# Designing a minibinder for the Legionella glycine cleavage system H protein

The target is the H protein of the glycine cleavage system from Legionella pneumophila. The site considered here combines hydrophobic side chains on a strand with several acidic residues and a lysine on a nearby helix.

Target sequence: MNDLKFTTTHEWLREDEEEVTVGITDHAQELLGDMVFVELPEIGDEVSAGQELGVVESVKAASDFYAPISGVVTAVNEAVGKNPALVNHDPYHEGWLVKLKPSHPDEIKSLLSDEQYQNEIAEEN

Starting binder, 65 residues in three helices: SKIDRYIEYIDDAIEELKEMGEDEIVEEQKRRYEEAKAIEDKDEKLERLKAVQKPLSLILYFLNQ

Structure prediction before any mutation:
Amino acid sequence: MNDLKFTTTHEWLREDEEEVTVGITDHAQELLGDMVFVELPEIGDEVSAGQELGVVESVKAASDFYAPISGVVTAVNEAVGKNPALVNHDPYHEGWLVKLKPSHPDEIKSLLSDEQYQNEIAEEN
Amino acid sequence: SKIDRYIEYIDDAIEELKEMGEDEIVEEQKRRYEEAKAIEDKDEKLERLKAVQKPLSLILYFLNQ
């Protein structure tokens, strides 16, 4: 959707009132393969933009995922912890990973739009 | 807590294996699970629980192919 922001490390961010929702992109899950394990942070963890939030691990690769902005972890997706395949099947909805309360909301303005992200991943090919 | 989270993941995985009739192929992981739950040090306990959960997730993945 056009309401998403993106990172160069393949995270997406959706704003919803006082918090943001974070996950990995469809491109990222396609590159990684079938997910078997997800490591999520604890609620209350304080993170800086670009800091490691957790790990996603597929049958062929493991990757850290990073905070798009600074904030405090307000929720983690327990359903993905139990069923990592949600990240593959529905990366932008059921496959969300973490919610943050932004500590520096202006950081969102520096993130990529969908068009900028699509140009970014097209150049990598 | 993270510990409670991994215990729930492992319990759910073992139950799914039982429903498939495949829980006996993970008897070693069940043994390690009981050992991990008895660990007093929270950091060590968490790491041992993760080490139990990962193989279970992989086994379920391959069984559900």

All structures and outcomes described here are computed predictions, not experimental measurements.

In the starting model, binder helix 1 touches target Phe37, the loop from Leu40 to Glu42, and Gly81 and Lys82. Binder helix 3 meets target Asp34, Val36, Phe37, Glu39, Glu57 and Val59. Below, target residues are marked as such, and all others belong to the binder. Each mutant is built from the running best, initially the starting design.

## Y6R, Q53G and K54H

The Y6R, Q53G, K54H mutant is predicted to bind about as well as the running best, which stays in place. Arg6 keeps the tyrosine's contact with target Phe37 and adds salt bridges to target Glu39 and Glu57. However, Gly53 and His54 both lose contact with that ring, and His54 offers target Glu57 a hydrogen bond in place of a salt bridge. The binder shifts, bringing Lys2 to target Glu39 and Tyr9 to target Phe37. Gains and losses may roughly cancel.

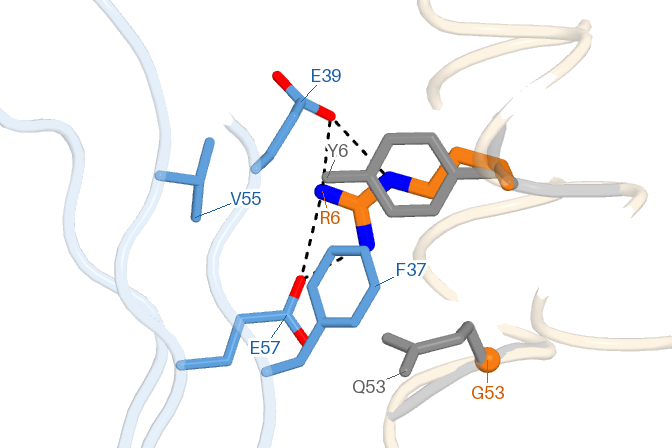
Y6R and Q53G near target Phe37, Glu39 and Glu57, with the old binder laid onto the new pose; old side chains are gray, new ones orange and target residues blue. These views use one predicted model apiece and draw its polar contacts as dashes; the discussion ignores those that don't recur across predictions.

## S1H, Y6N and K54V

Together, S1H, Y6N and K54V are unfavorable for predicted binding. Ser1 only grazes target Glu42, but Tyr6 and Lys54 both rest against target Phe37, and Lys54 pairs with target Glu57. The mutant cannot be placed reliably, perhaps because the shorter asparagine and valine cover less of the ring and supply no charge.

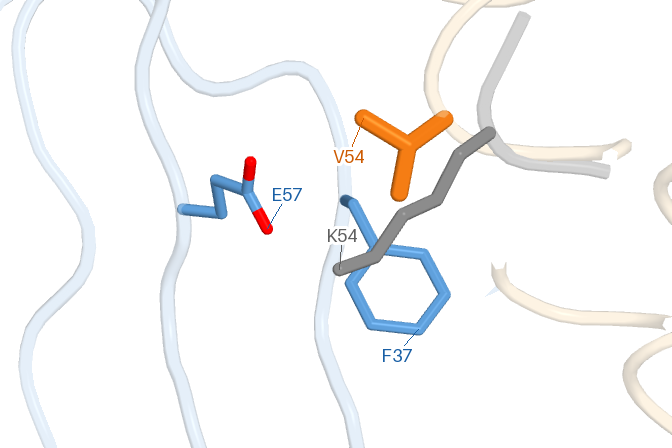
K54V beside target Phe37 and Glu57.

## E8D, K54P and F62Y

With E8D, K54P and F62Y, modelled engagement of the target wanes. In the running best, Glu8 pairs with target Lys82 and Phe62 has no lasting contact; the mutant gives no dependable complex. Proline is a plausible cause, since it removes the charge facing target Glu57 and tends to break helices, but its effect is not isolated.

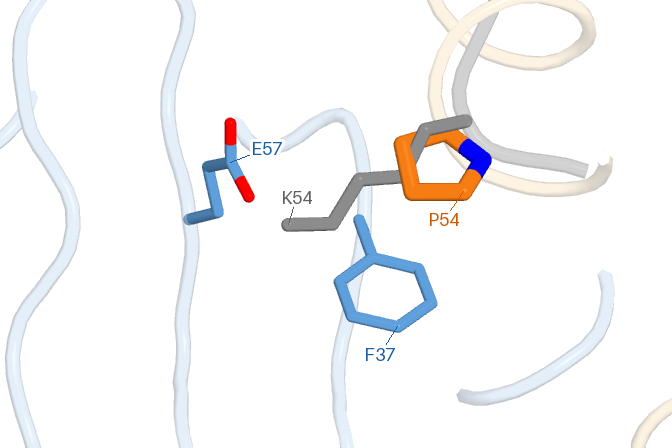
K54P beside target Phe37 and Glu57.

## E40K

The E40K mutant is expected to be about as good a binder as the running best and is not retained. Neither side chain at this loop position contacts the target consistently, which probably explains why reversing the charge matters little.

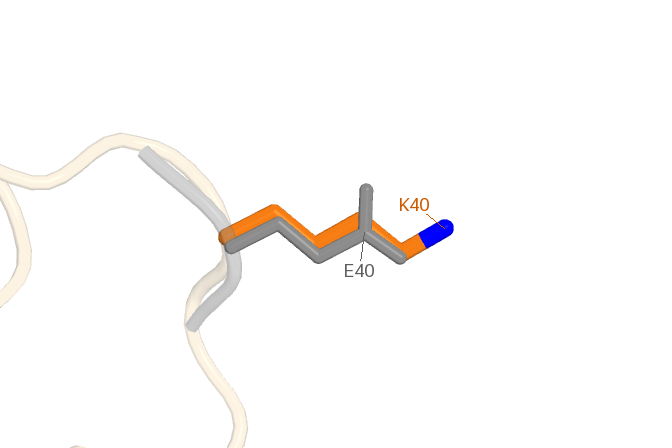
E40K, with no target residue close enough to draw.

## R5K

R5K is computed to be unfavorable for binding. Arg5, on helix 1, donates hydrogen bonds to the backbone of target Leu40 and Pro41, whereas the mutant's placement is uncertain. Since lysine preserves the charge, arginine's longer reach and branched hydrogen-bonding group appear to matter here.

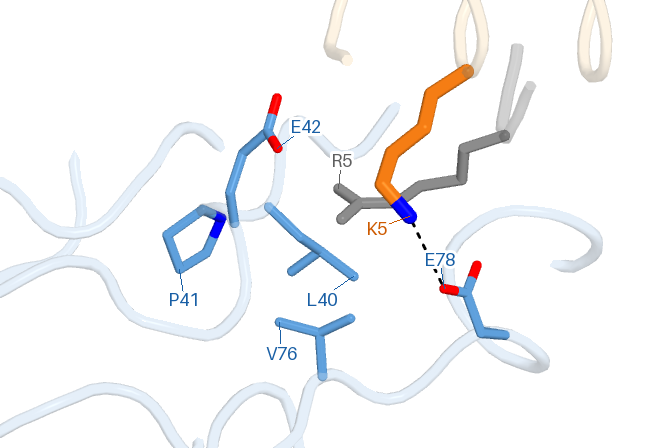
R5K near target Leu40, Pro41, Glu42 and Glu78.

## K2R, E8D and Y9Q

Predicted engagement intensifies with K2R, E8D and Y9Q, and this mutant becomes the running best. On helix 1, Arg2 still lies against target Pro41 and Glu42 and adds a backbone hydrogen bond with the latter. Asp8 keeps the salt bridge to target Lys82, and Gln9 still touches target Gly81, though neither now packs against the lysine. The added hydrogen bond may help, but no single change can take the credit.

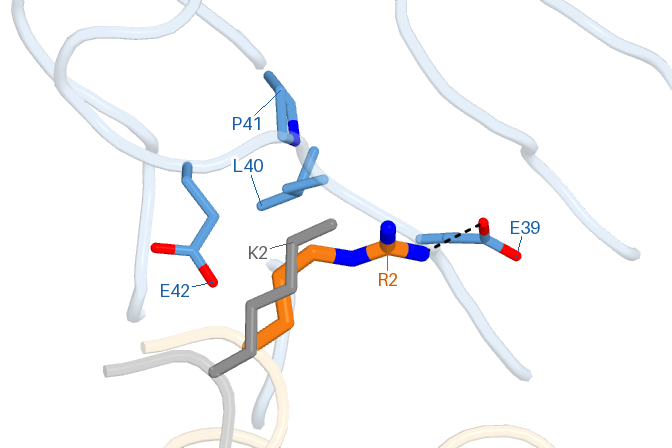
K2R beside target Glu39, Leu40, Pro41 and Glu42.

## Q9Y and Q53R

The Q9Y, Q53R mutant is predicted to be a far better binder than the running best and replaces it. The restored Tyr9 lies against target Phe37, whereas Gln9 touches target Gly81. On helix 3, Arg53 keeps the glutamine's contact with target Phe37 and adds a salt bridge to target Glu57. Arginine suits such a spot because it can lie along a ring while its charged tip reaches a carboxylate.

Elsewhere, Tyr6 gains packing and a hydrogen bond with target Glu39. Arg5 loses its backbone hydrogen bonds, and Asp8 its salt bridge. The improvement may reflect this wider rearrangement as well as the two new side chains.

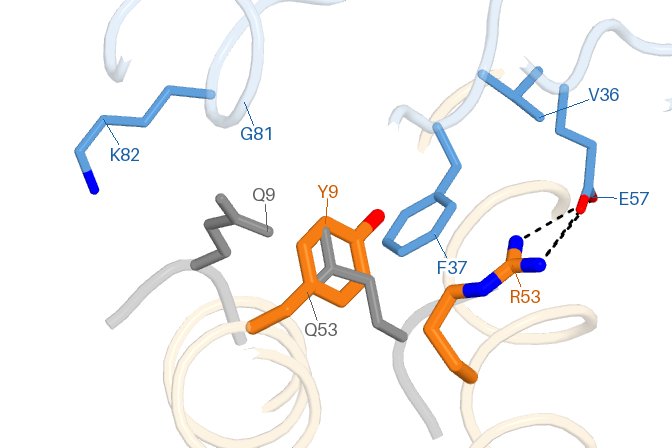
Q9Y and Q53R among target Val36, Phe37, Glu57, Gly81 and Lys82.

## S57H

S57H is strongly unfavorable for modelled binding. Ser57, on helix 3, sits against target Val36, and no trustworthy arrangement emerges with histidine. The likely reason is that the bulky ring does not fit where the helix approaches the strand.

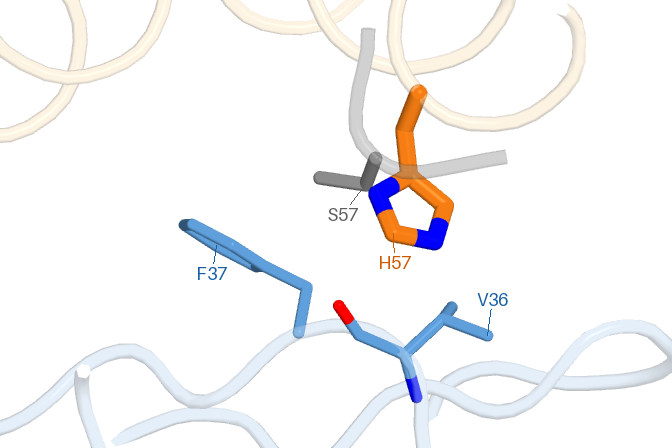
S57H beside target Val36 and Phe37.

## E35K

Computed engagement persists essentially unchanged with E35K, which is not carried forward. This helix 2 position has no stable target contact before or after. Arg5 regains a hydrogen bond to the backbone of target Leu40, without evident benefit.

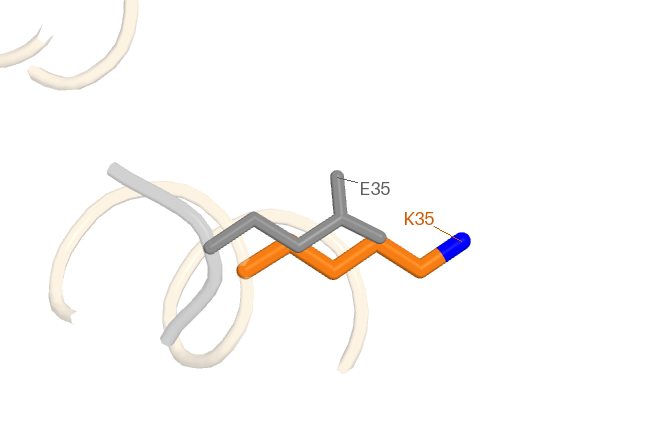
E35K, with no target residue near enough to show.

## Y6I and R53K

The Y6I, R53K mutant is predicted to bind far worse than the running best. Tyr6 and Arg53 both touch target Phe37 while bonding to target Glu39 and Glu57, respectively. Isoleucine lacks the ring and hydroxyl, and lysine lacks arginine's flat guanidinium group. Either loss could matter, and the mutant's contacts are too uncertain to tell which.

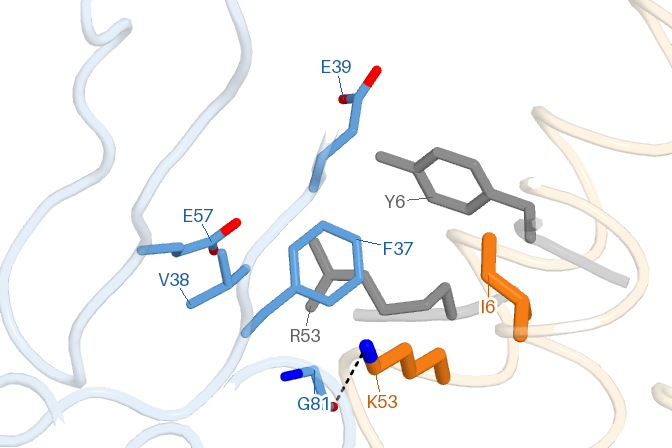
Y6I and R53K near target Phe37, Glu39 and Glu57.

## R53L

R53L alone is highly unfavorable for predicted binding. Leucine still touches target Phe37 but cannot pair with target Glu57. Arg2 and Tyr6 also let go of target Glu39, with Arg2 moving to target Glu42. Hydrophobic contact at position 53 thus seems insufficient in this design, where arginine may also help hold helix 1 in register.

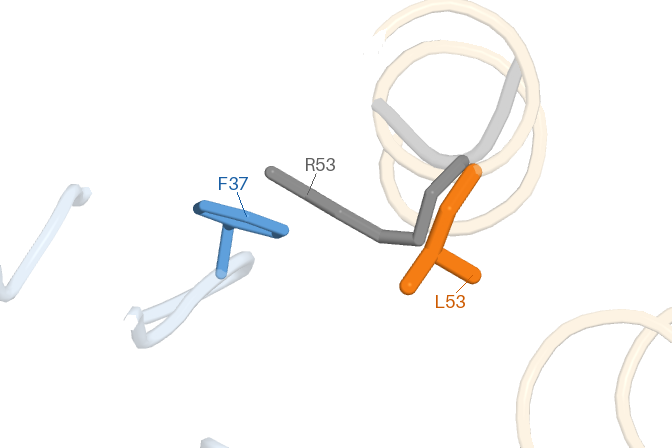
R53L beside target Phe37, with the old binder laid onto the new pose.

## R5N, Y6I and R53L

Modelled engagement wanes sharply with R5N, Y6I and R53L. The changes remove the groups through which Arg5 pairs with target Glu78, Tyr6 bonds to target Glu39 and Arg53 pairs with target Glu57. No reliable complex results. Because R53L is very damaging by itself, this mutant says little about the other two changes.

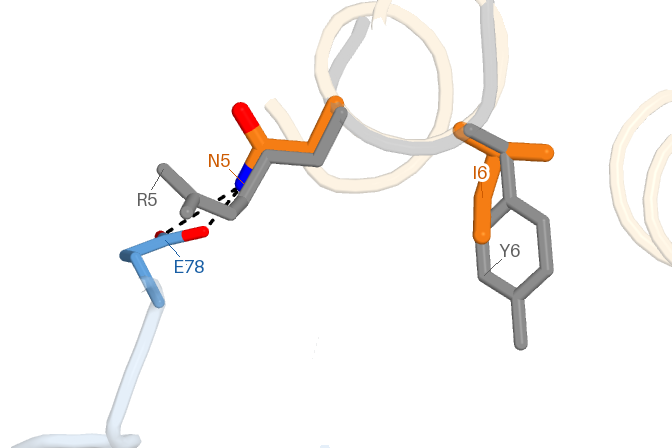
R5N and Y6I with target Glu78, the old binder laid onto the new pose.

## Y6F and R31E

The Y6F, R31E mutant is expected to bind slightly worse than the running best. Phe6 preserves packing against target Phe37 and Glu39 but loses the hydrogen bond to the latter. Position 31, on helix 2, makes no persistent contact in either form. The missing hydroxyl probably accounts for the small cost, although the extra negative charge could also contribute against this acidic target.

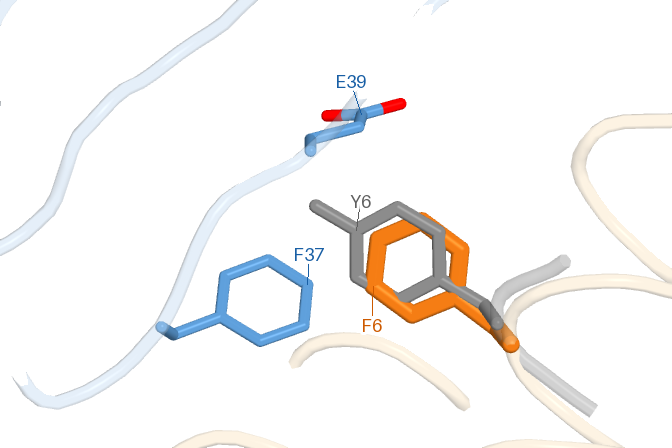
Y6F beside target Phe37 and Glu39.

## R2K

R2K is slightly favorable for predicted binding and is kept. Lys2 maintains the arginine's salt bridge to target Glu39 and also packs against that residue, suggesting a somewhat closer fit. The earlier K2R change came with two others and faced target Pro41 and Glu42, so the results need not conflict.

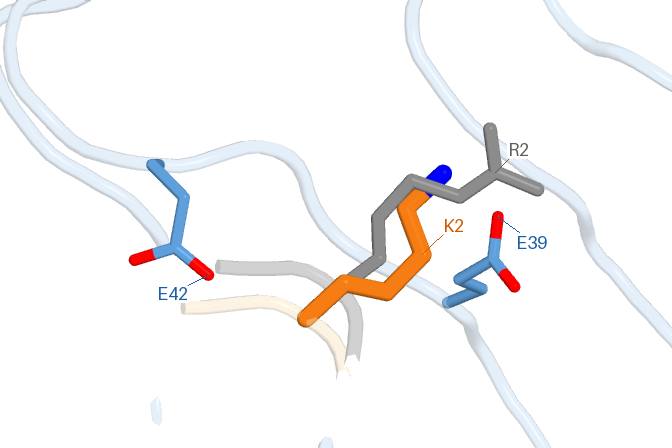
R2K near target Glu39 and Glu42.

## The resulting design: E8D and Q53R

The R2K mutant is the best design overall and is predicted to bind far better than the start.

Final sequence: SKIDRYIDYIDDAIEELKEMGEDEIVEEQKRRYEEAKAIEDKDEKLERLKAVRKPLSLILYFLNQ

Positions 2 and 9 have returned to their original residues, leaving only E8D and Q53R. Asp8 makes no steady contact in the final model, which, together with the R53L result, points to Arg53 as the more important change.

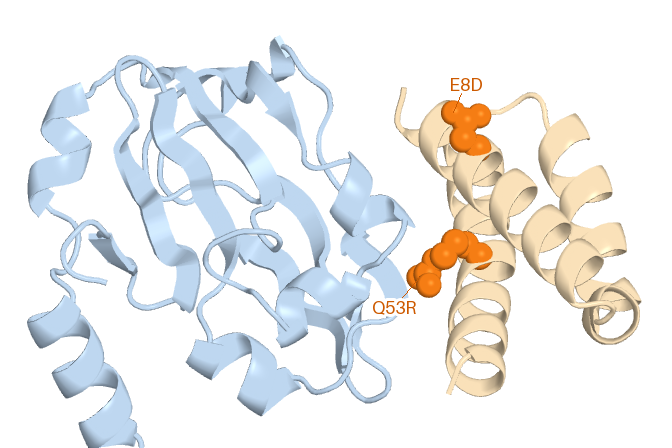
The final complex, with the target pale blue, the binder pale orange and the E8D and Q53R side chains as orange spheres.

## What this target wants from a binder

The predictions favor surrounding target Phe37 with side chains that can also bond to neighboring acids. Arginine at position 53 touches the ring and pairs with target Glu57, tyrosine at 6 touches it and bonds to target Glu39, and Tyr9 adds further cover. Along helix 1, they favor complementary charges: Lys2 for target Glu39, and Arg5 for target Glu42 and Glu78.

On helix 3, the favored design keeps Lys54 against target Glu57 and a small serine at 57 against target Val36. Other modelled contacts remain untested by changes: Asp12 pairs with target Lys82, Leu58 meets target Val36, and Tyr61 covers target Val36 and Val59 while bonding to target Asp34.

The predictions disfavor histidine's bulk at 57, leucine in place of Arg53 and lysine in place of Arg5. Asparagine or isoleucine at 6 and valine or proline at 54 also look unpromising, though they appear only in combinations. Charge reversals at 35 and 40, outside the interface, offer no predicted gain.